Side-chain swaps in a minibinder against a MULE transposase domain-containing protein

The target was a MULE transposase domain-containing protein from Acereae.

Target sequence: MSLGSSIRGFRRCMRPVIAVDGTHLKGRFGGTMFVATAQDGNEQVYPIAFGYGDLENNLSWEWFLECLRGALGHIDDLVFISDRHASIEAGISKVFPYATHTICC

Starting binder sequence: NPPSPKLQYLFPIVNGSAKARRNFLNRLAKLIKEEPPEIVIDFTLIMVEHDLKAETKAGYQLVDGIIKTLEKMADSKELKRLVKTVKLMRAQ

Backbone model:
Amino acid sequence: MSLGSSIRGFRRCMRPVIAVDGTHLKGRFGGTMFVATAQDGNEQVYPIAFGYGDLENNLSWEWFLECLRGALGHIDDLVFISDRHASIEAGISKVFPYATHTICC
Amino acid sequence: NPPSPKLQYLFPIVNGSAKARRNFLNRLAKLIKEEPPEIVIDFTLIMVEHDLKAETKAGYQLVDGIIKTLEKMADSKELKRLVKTVKLMRAQ
């Protein structure tokens, strides 16, 4: 985070960024895997949450995002990145109304 | 009304914390025990792919823990093949 020491300063150098995505599982049981990945202060990208459910819809995205909120707590200046999917937009708007949502693709 | 997803895994941000890694591996052990092998295989392969793609020390350590957990618990042909596959992915 810090590029140098500051005796009296408090600096916020980065906005927390979380990418979320859903993907269909290939097996005969099907289902959707939900993935959340984050950047740390050194811009490394790493997974922070996985979920599994039957469907990718408004209710399942709400569920995944609510679980994520419970694990992370409140985060100022939070940014979500995702592809364009109505259920993701609806879920983020409901569960993280204070966060910015950016479309990646 | 809550949705009806089958399973969730949430773990703290993996940044080298041994506690976070242990908590995750305990949840994985529960998945292995409670779900059909096909679900365990699909979930694990996607998870390992993401962890390795991150190219972080924490990700590599997590995948190593996943391998050890699978080796301990895999008692079906399908899960034993998964162990072999994840080991090959890790070695690349």

All structures and changes in binding were computed predictions, and none was checked by measurement.

1. G16Y was predicted to strengthen binding and became the baseline. The binder's loop glycine had made no stable contact, whereas tyrosine hydrogen-bonded to the backbone of target P47. The pose also shifted: binder I13 gained a backbone hydrogen bond with target I48, while binder L10 and F43 lost their packing on target A49 and F50, respectively. The added bonds probably outweighed those losses.

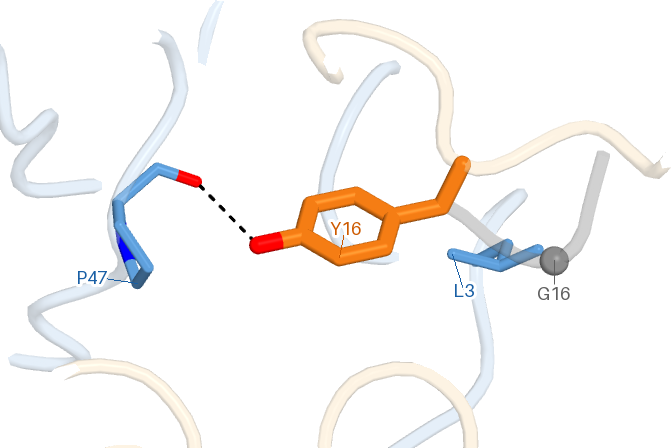
G16Y near target L3 and P47, with the old binder laid onto the new pose, the old side chain gray, the new one orange and target residues blue. Each close-up shows one of several predicted models, with close polar atoms joined by dashes; only those that persist from model to model count as bonds in the text.

2. F43L ranked about level with the baseline and was not kept. In the binder's second helix, phenylalanine had rested against target M33, G51 and Y52. Leucine retained M33 and Y52 and exchanged G51 for L25, suggesting that this hydrophobic patch did not require an aromatic ring.

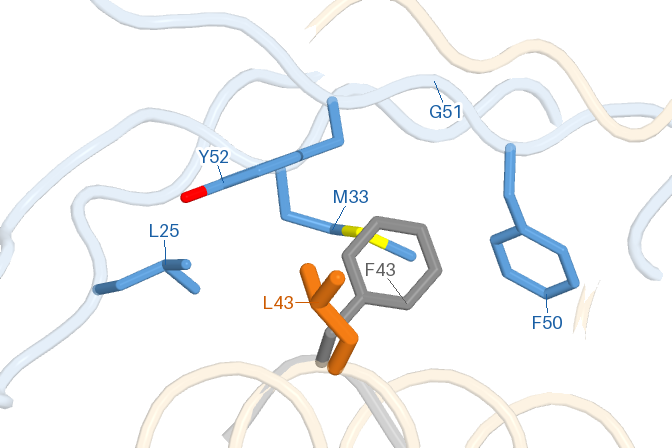
F43L beside target L25, M33, F50, G51 and Y52.

3. D42Y scored far below the baseline and was dropped. The aspartate, in the binder's second helix, had lain against target L25. The candidate could not be placed reliably on the target, so its contacts were unknown, although the much larger tyrosine may have lacked room.

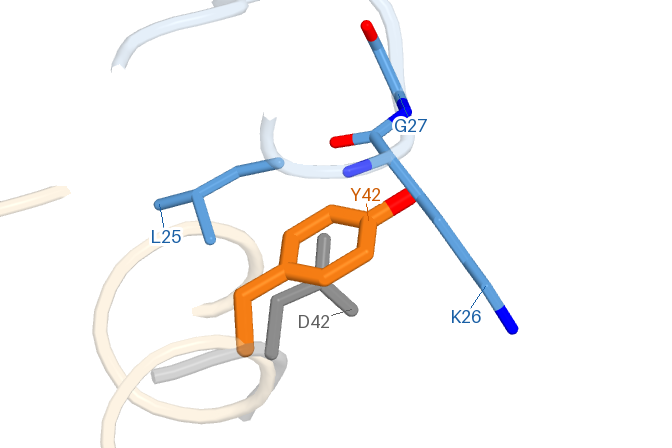
D42Y laid onto the baseline pose, near target L25, K26 and G27.

4. I39W came out far behind in the prediction and was set aside. Isoleucine had joined the binder's second helix to the aromatic target residues F29 and Y52. With tryptophan, no dependable binding arrangement emerged, possibly because its broad ring could not fit where the compact isoleucine had sat.

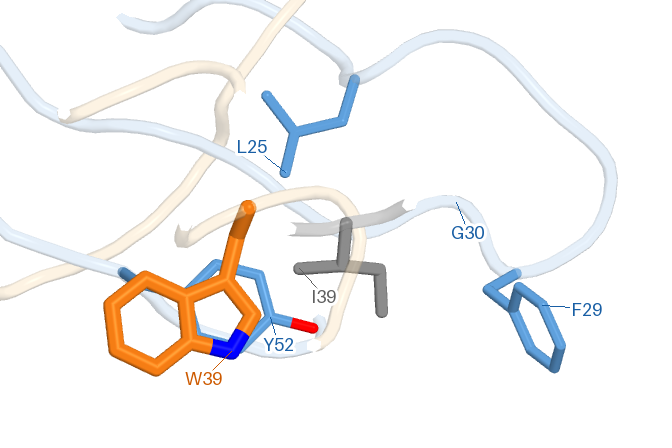
I39W laid onto the baseline pose, near target L25, F29, G30 and Y52.

5. L10F ranked far higher and joined G16Y in the baseline. From the binder's first strand, leucine had touched the target's helical residues W63, F64 and C67. Phenylalanine kept these and also reached target A49, L68 and A71, while binder V14 gained contact with A71. The larger, flat side chain appeared to fill this hydrophobic pocket more completely.

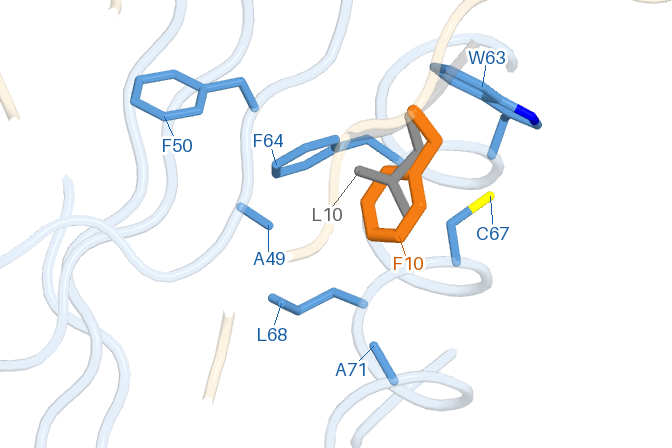
L10F among target A49, F50, W63, F64, C67, L68 and A71.

6. K6R/F24S was predicted to weaken binding greatly and was discarded. Lysine and arginine at binder loop position 6 both only grazed target D54. In the first helix, serine lost the contact that F24 had made with target F50. Binder I13 gained contact with target P47 and F50, and binder V14 moved from target A71 to I48. Lost aromatic packing was a plausible cause, but the swaps were not separated.

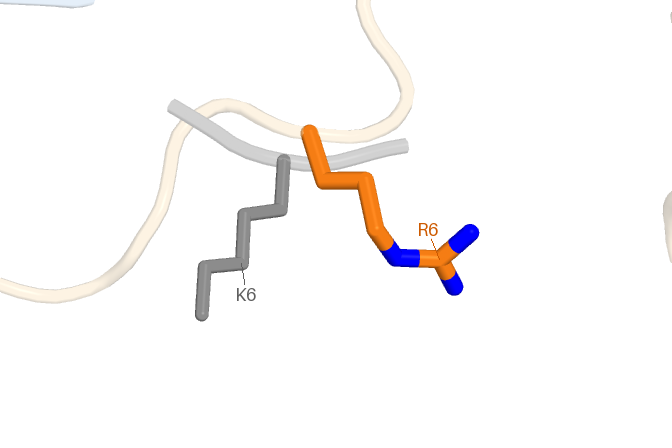
The K6R swap, with no target residue near enough to be drawn.

7. D51F left predicted binding essentially unchanged, and the baseline stood. Aspartate in the binder's second helix had only brushed target P47 and F50, whereas phenylalanine packed against both. Binder E38 meanwhile lost contact with target G27. Extra hydrophobic contact here brought no evident net benefit.

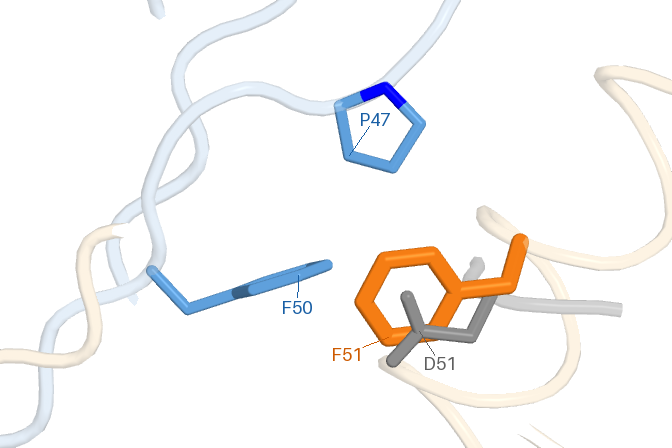
D51F beside target P47 and F50.

8. L7H/F11Y ranked far lower and was not retained. Histidine in the binder loop remained marginally in touch with target Y52 and G53, but no longer with D54. On the binder strand, tyrosine preserved phenylalanine's backbone hydrogen bond and packing with target F50. Elsewhere, binder V14 lost target A71, and binder E38 lost target G27 and its bond to the R28 backbone. The added hydroxyl may have been poorly accommodated, but the local contacts did not explain so large a drop.

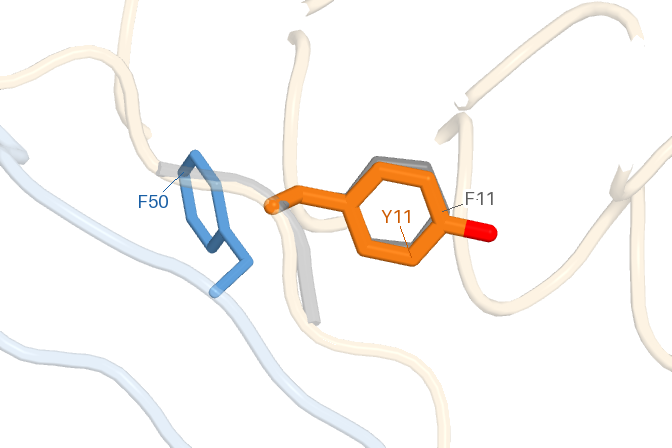
F11Y beside target F50.

9. I13M/E38P scored far below the baseline, which stayed in place. Binder I13 had packed on target I48 and bonded to its backbone. Binder E38 had touched target G27 and F29 and held R28 through a salt bridge and a bond to its backbone. The candidate had no reliable pose. Proline removed the charge and might have distorted the second helix, though methionine in the loop could also have contributed.

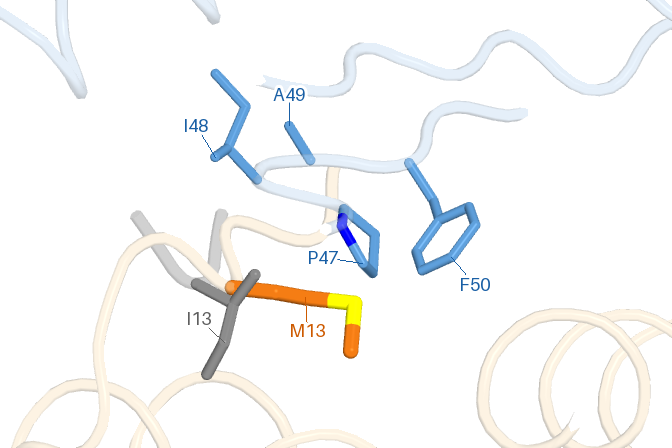
I13M near target P47, I48, A49 and F50.

10. L7H/F43V came out ahead in the prediction, and both swaps entered the baseline. Binder L7 had only skimmed target Y52, G53 and D54, whereas histidine now settled against D54. Valine in the second helix kept target M33 and Y52 but gave up G51. Neither swap could be credited alone, although the tolerance of L7H here cast suspicion on F11Y in candidate 8.

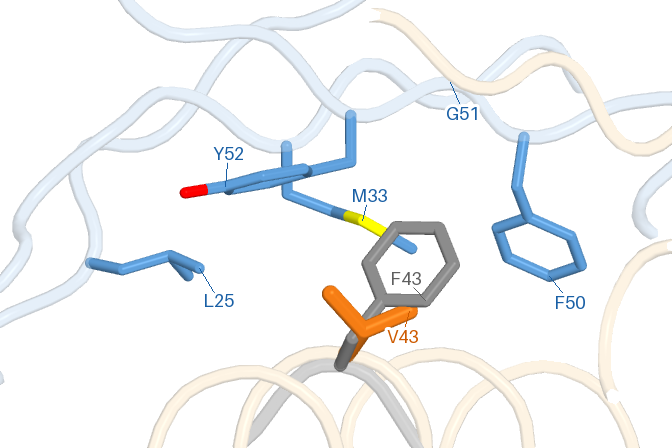
F43V beside target L25, M33, F50, G51 and Y52.

11. F24I was predicted to weaken binding sharply and was rejected. Isoleucine in the binder's first helix failed to maintain phenylalanine's contact with target F50. Binder I13 gained target P47 and F50, but binder Y16 lost its bond to target P47, and binder M47 lost target M33. Together with the serine in candidate 6, this suggested that position 24 needed the ring's reach and shape as well as hydrophobicity.

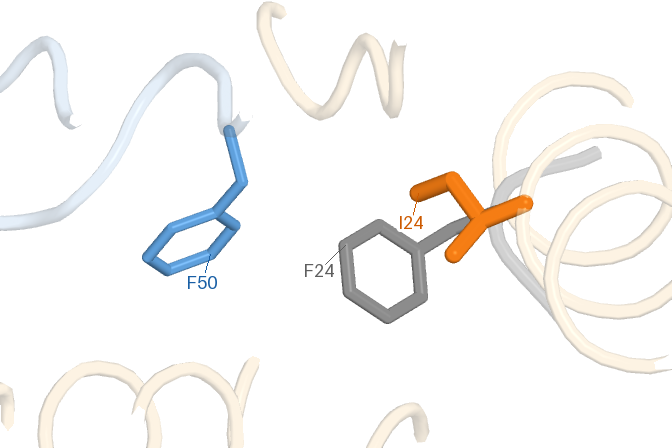
F24I near target F50.

12. A54R scored about the same as the baseline and was not adopted. Like alanine, arginine in the binder's second helix rested on target Y46, but the hydrogen bond from its backbone to target Q44 disappeared. Binder E38 also lost target G27 and its bond to the R28 backbone, so these contacts seemed individually minor or readily offset.

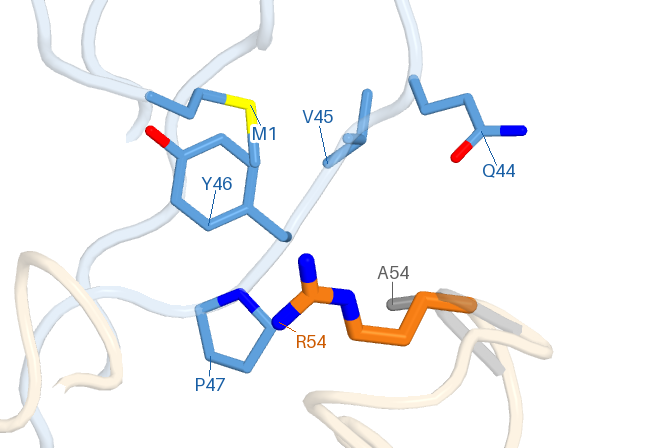
A54R near target M1, Q44, V45, Y46 and P47.

13. Q8Y/F11V fell far behind in the prediction and was dropped. Binder loop position 8 traded contact with target W63 for packing on Y52 and G53 and a backbone bond with Y52. Valine kept the strand's backbone bond with target F50 but lost the packing there. Binder V14 also lost its bond with target I48 and its contacts with A71 and L72. Either swap could have unsettled this segment.

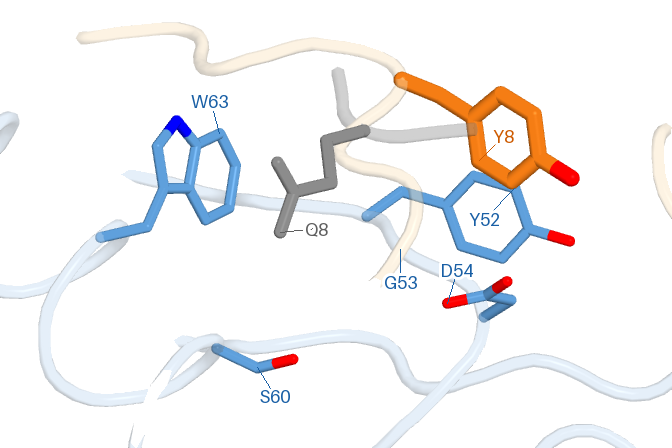
Q8Y among target Y52, G53, D54, S60 and W63.

14. With E38D, the ranking barely moved, and glutamate was retained. The shorter aspartate in the binder's second helix still touched target F29, but lost G27 and both the salt bridge and the hydrogen bond with R28. Those polar links apparently added little, perhaps because water competed for them. Losing them was therefore unlikely to explain candidate 9 alone.

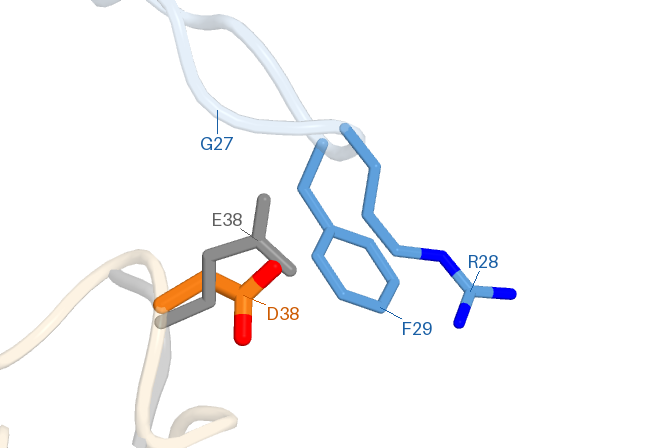
E38D beside target G27, R28 and F29.

15. Y9H came out even with the baseline and was not carried forward. Histidine on the binder strand preserved the backbone hydrogen bond with target Y52 but lost tyrosine's packing against that residue. The main chain seemed to matter more here than the side chain.

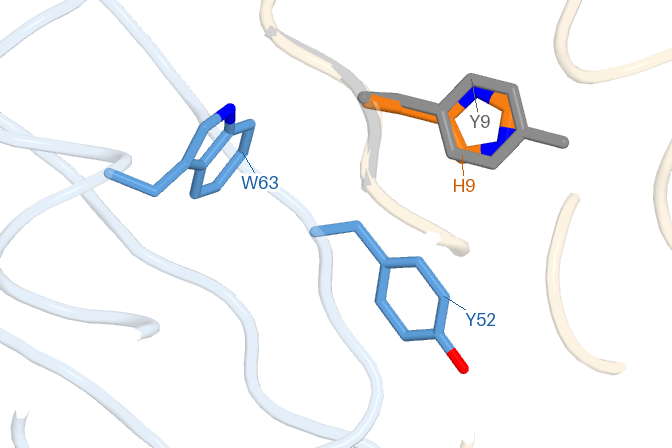
Y9H near target Y52 and W63.

16. Y9F made no appreciable difference to predicted binding, so tyrosine stayed. Phenylalanine also kept the backbone bond with target Y52 without the packing. Both a polar and a nonpolar ring were thus tolerated, implying that the binder's tyrosine hydroxyl was dispensable.

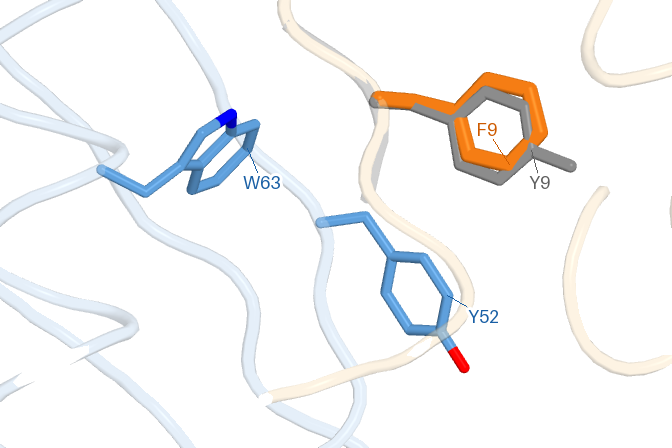
Y9F near target Y52 and W63.

17. A54G/E55K ranked alongside the baseline and was not kept. Glycine gave up alanine's packing on target Y46 and its backbone bond to Q44, and only grazed V45. In the adjoining binder loop, lysine lost glutamate's faint contact with target Q44. Tolerance of both a lost methyl group and a charge reversal suggested that this edge contributed little.

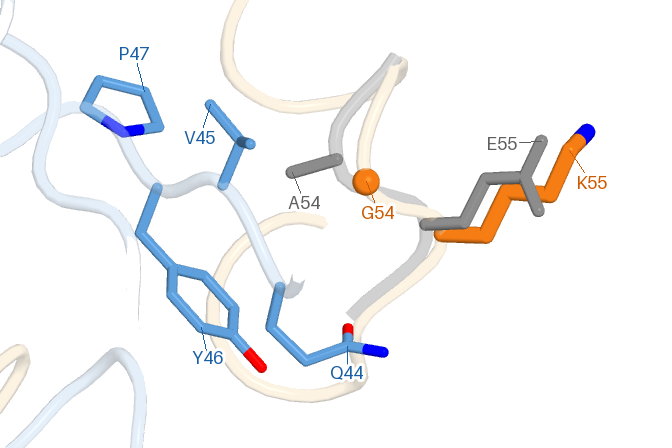
A54G/E55K near target Q44, V45, Y46 and P47.

18. F11V scored far below the baseline and was discarded. Binder F11 had both packed on target F50 and paired with its backbone, whereas the valine candidate could not be positioned with confidence. This swap alone was therefore enough to produce a drop like that of candidate 13. Valine generally suits strands, so the missing ring was the likelier cause.

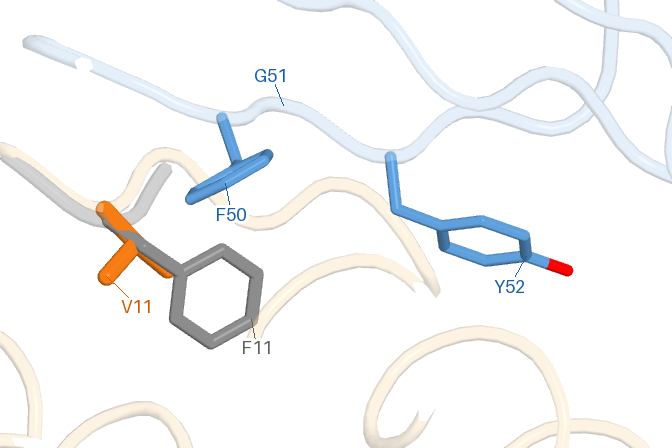
F11V beside target F50, G51 and Y52.

The best design overall was candidate 10, which carried L7H/L10F/G16Y/F43V. It ranked far above the starting binder, and its interface was predicted with confidence.

Final binder sequence: NPPSPKHQYFFPIVNYSAKARRNFLNRLAKLIKEEPPEIVIDVTLIMVEHDLKAETKAGYQLVDGIIKTLEKMADSKELKRLVKTVKLMRAQ

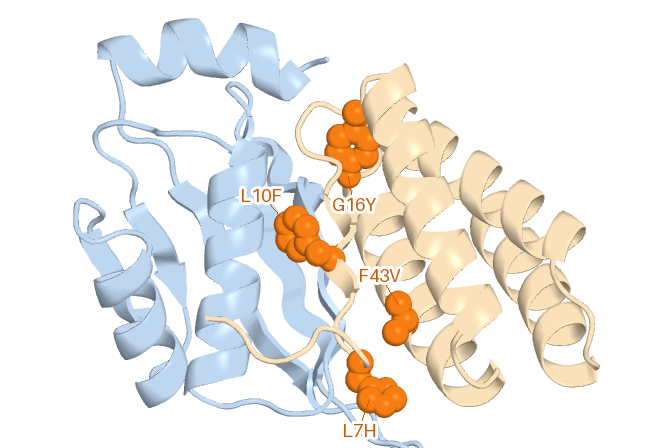
The whole final complex, with the target pale blue, the binder pale orange and side chains that differ from the start as orange spheres.

Against this target, the predictions favored a binder strand and adjoining loop that paired with the backbone of target Y52, F50 and I48, supported by aromatic side chains. Phenylalanine was preferred at binder position 10, in the pocket lined by target A49, W63, F64, C67, L68 and A71, and at positions 11 and 24, against target F50. Tyrosine at binder position 16 was favored over glycine and reached the backbone of target P47.

Along the binder's second helix, the predictions favored modestly sized side chains: isoleucine at 39 against target F29 and Y52, and aspartate at 42 against target L25. Position 43 accepted several hydrophobic residues against target M33 and Y52, with valine coming out ahead when paired with histidine at binder position 7. Binder positions 9, 51, 54 and 55 tolerated the swaps tried without gain, as did position 38 with aspartate. The predictions argued against large rings at 39 or 42, valine at 11 and isoleucine at 24. They also disfavored the pairs K6R/F24S, L7H/F11Y and I13M/E38P, in which each swap's share remained unresolved.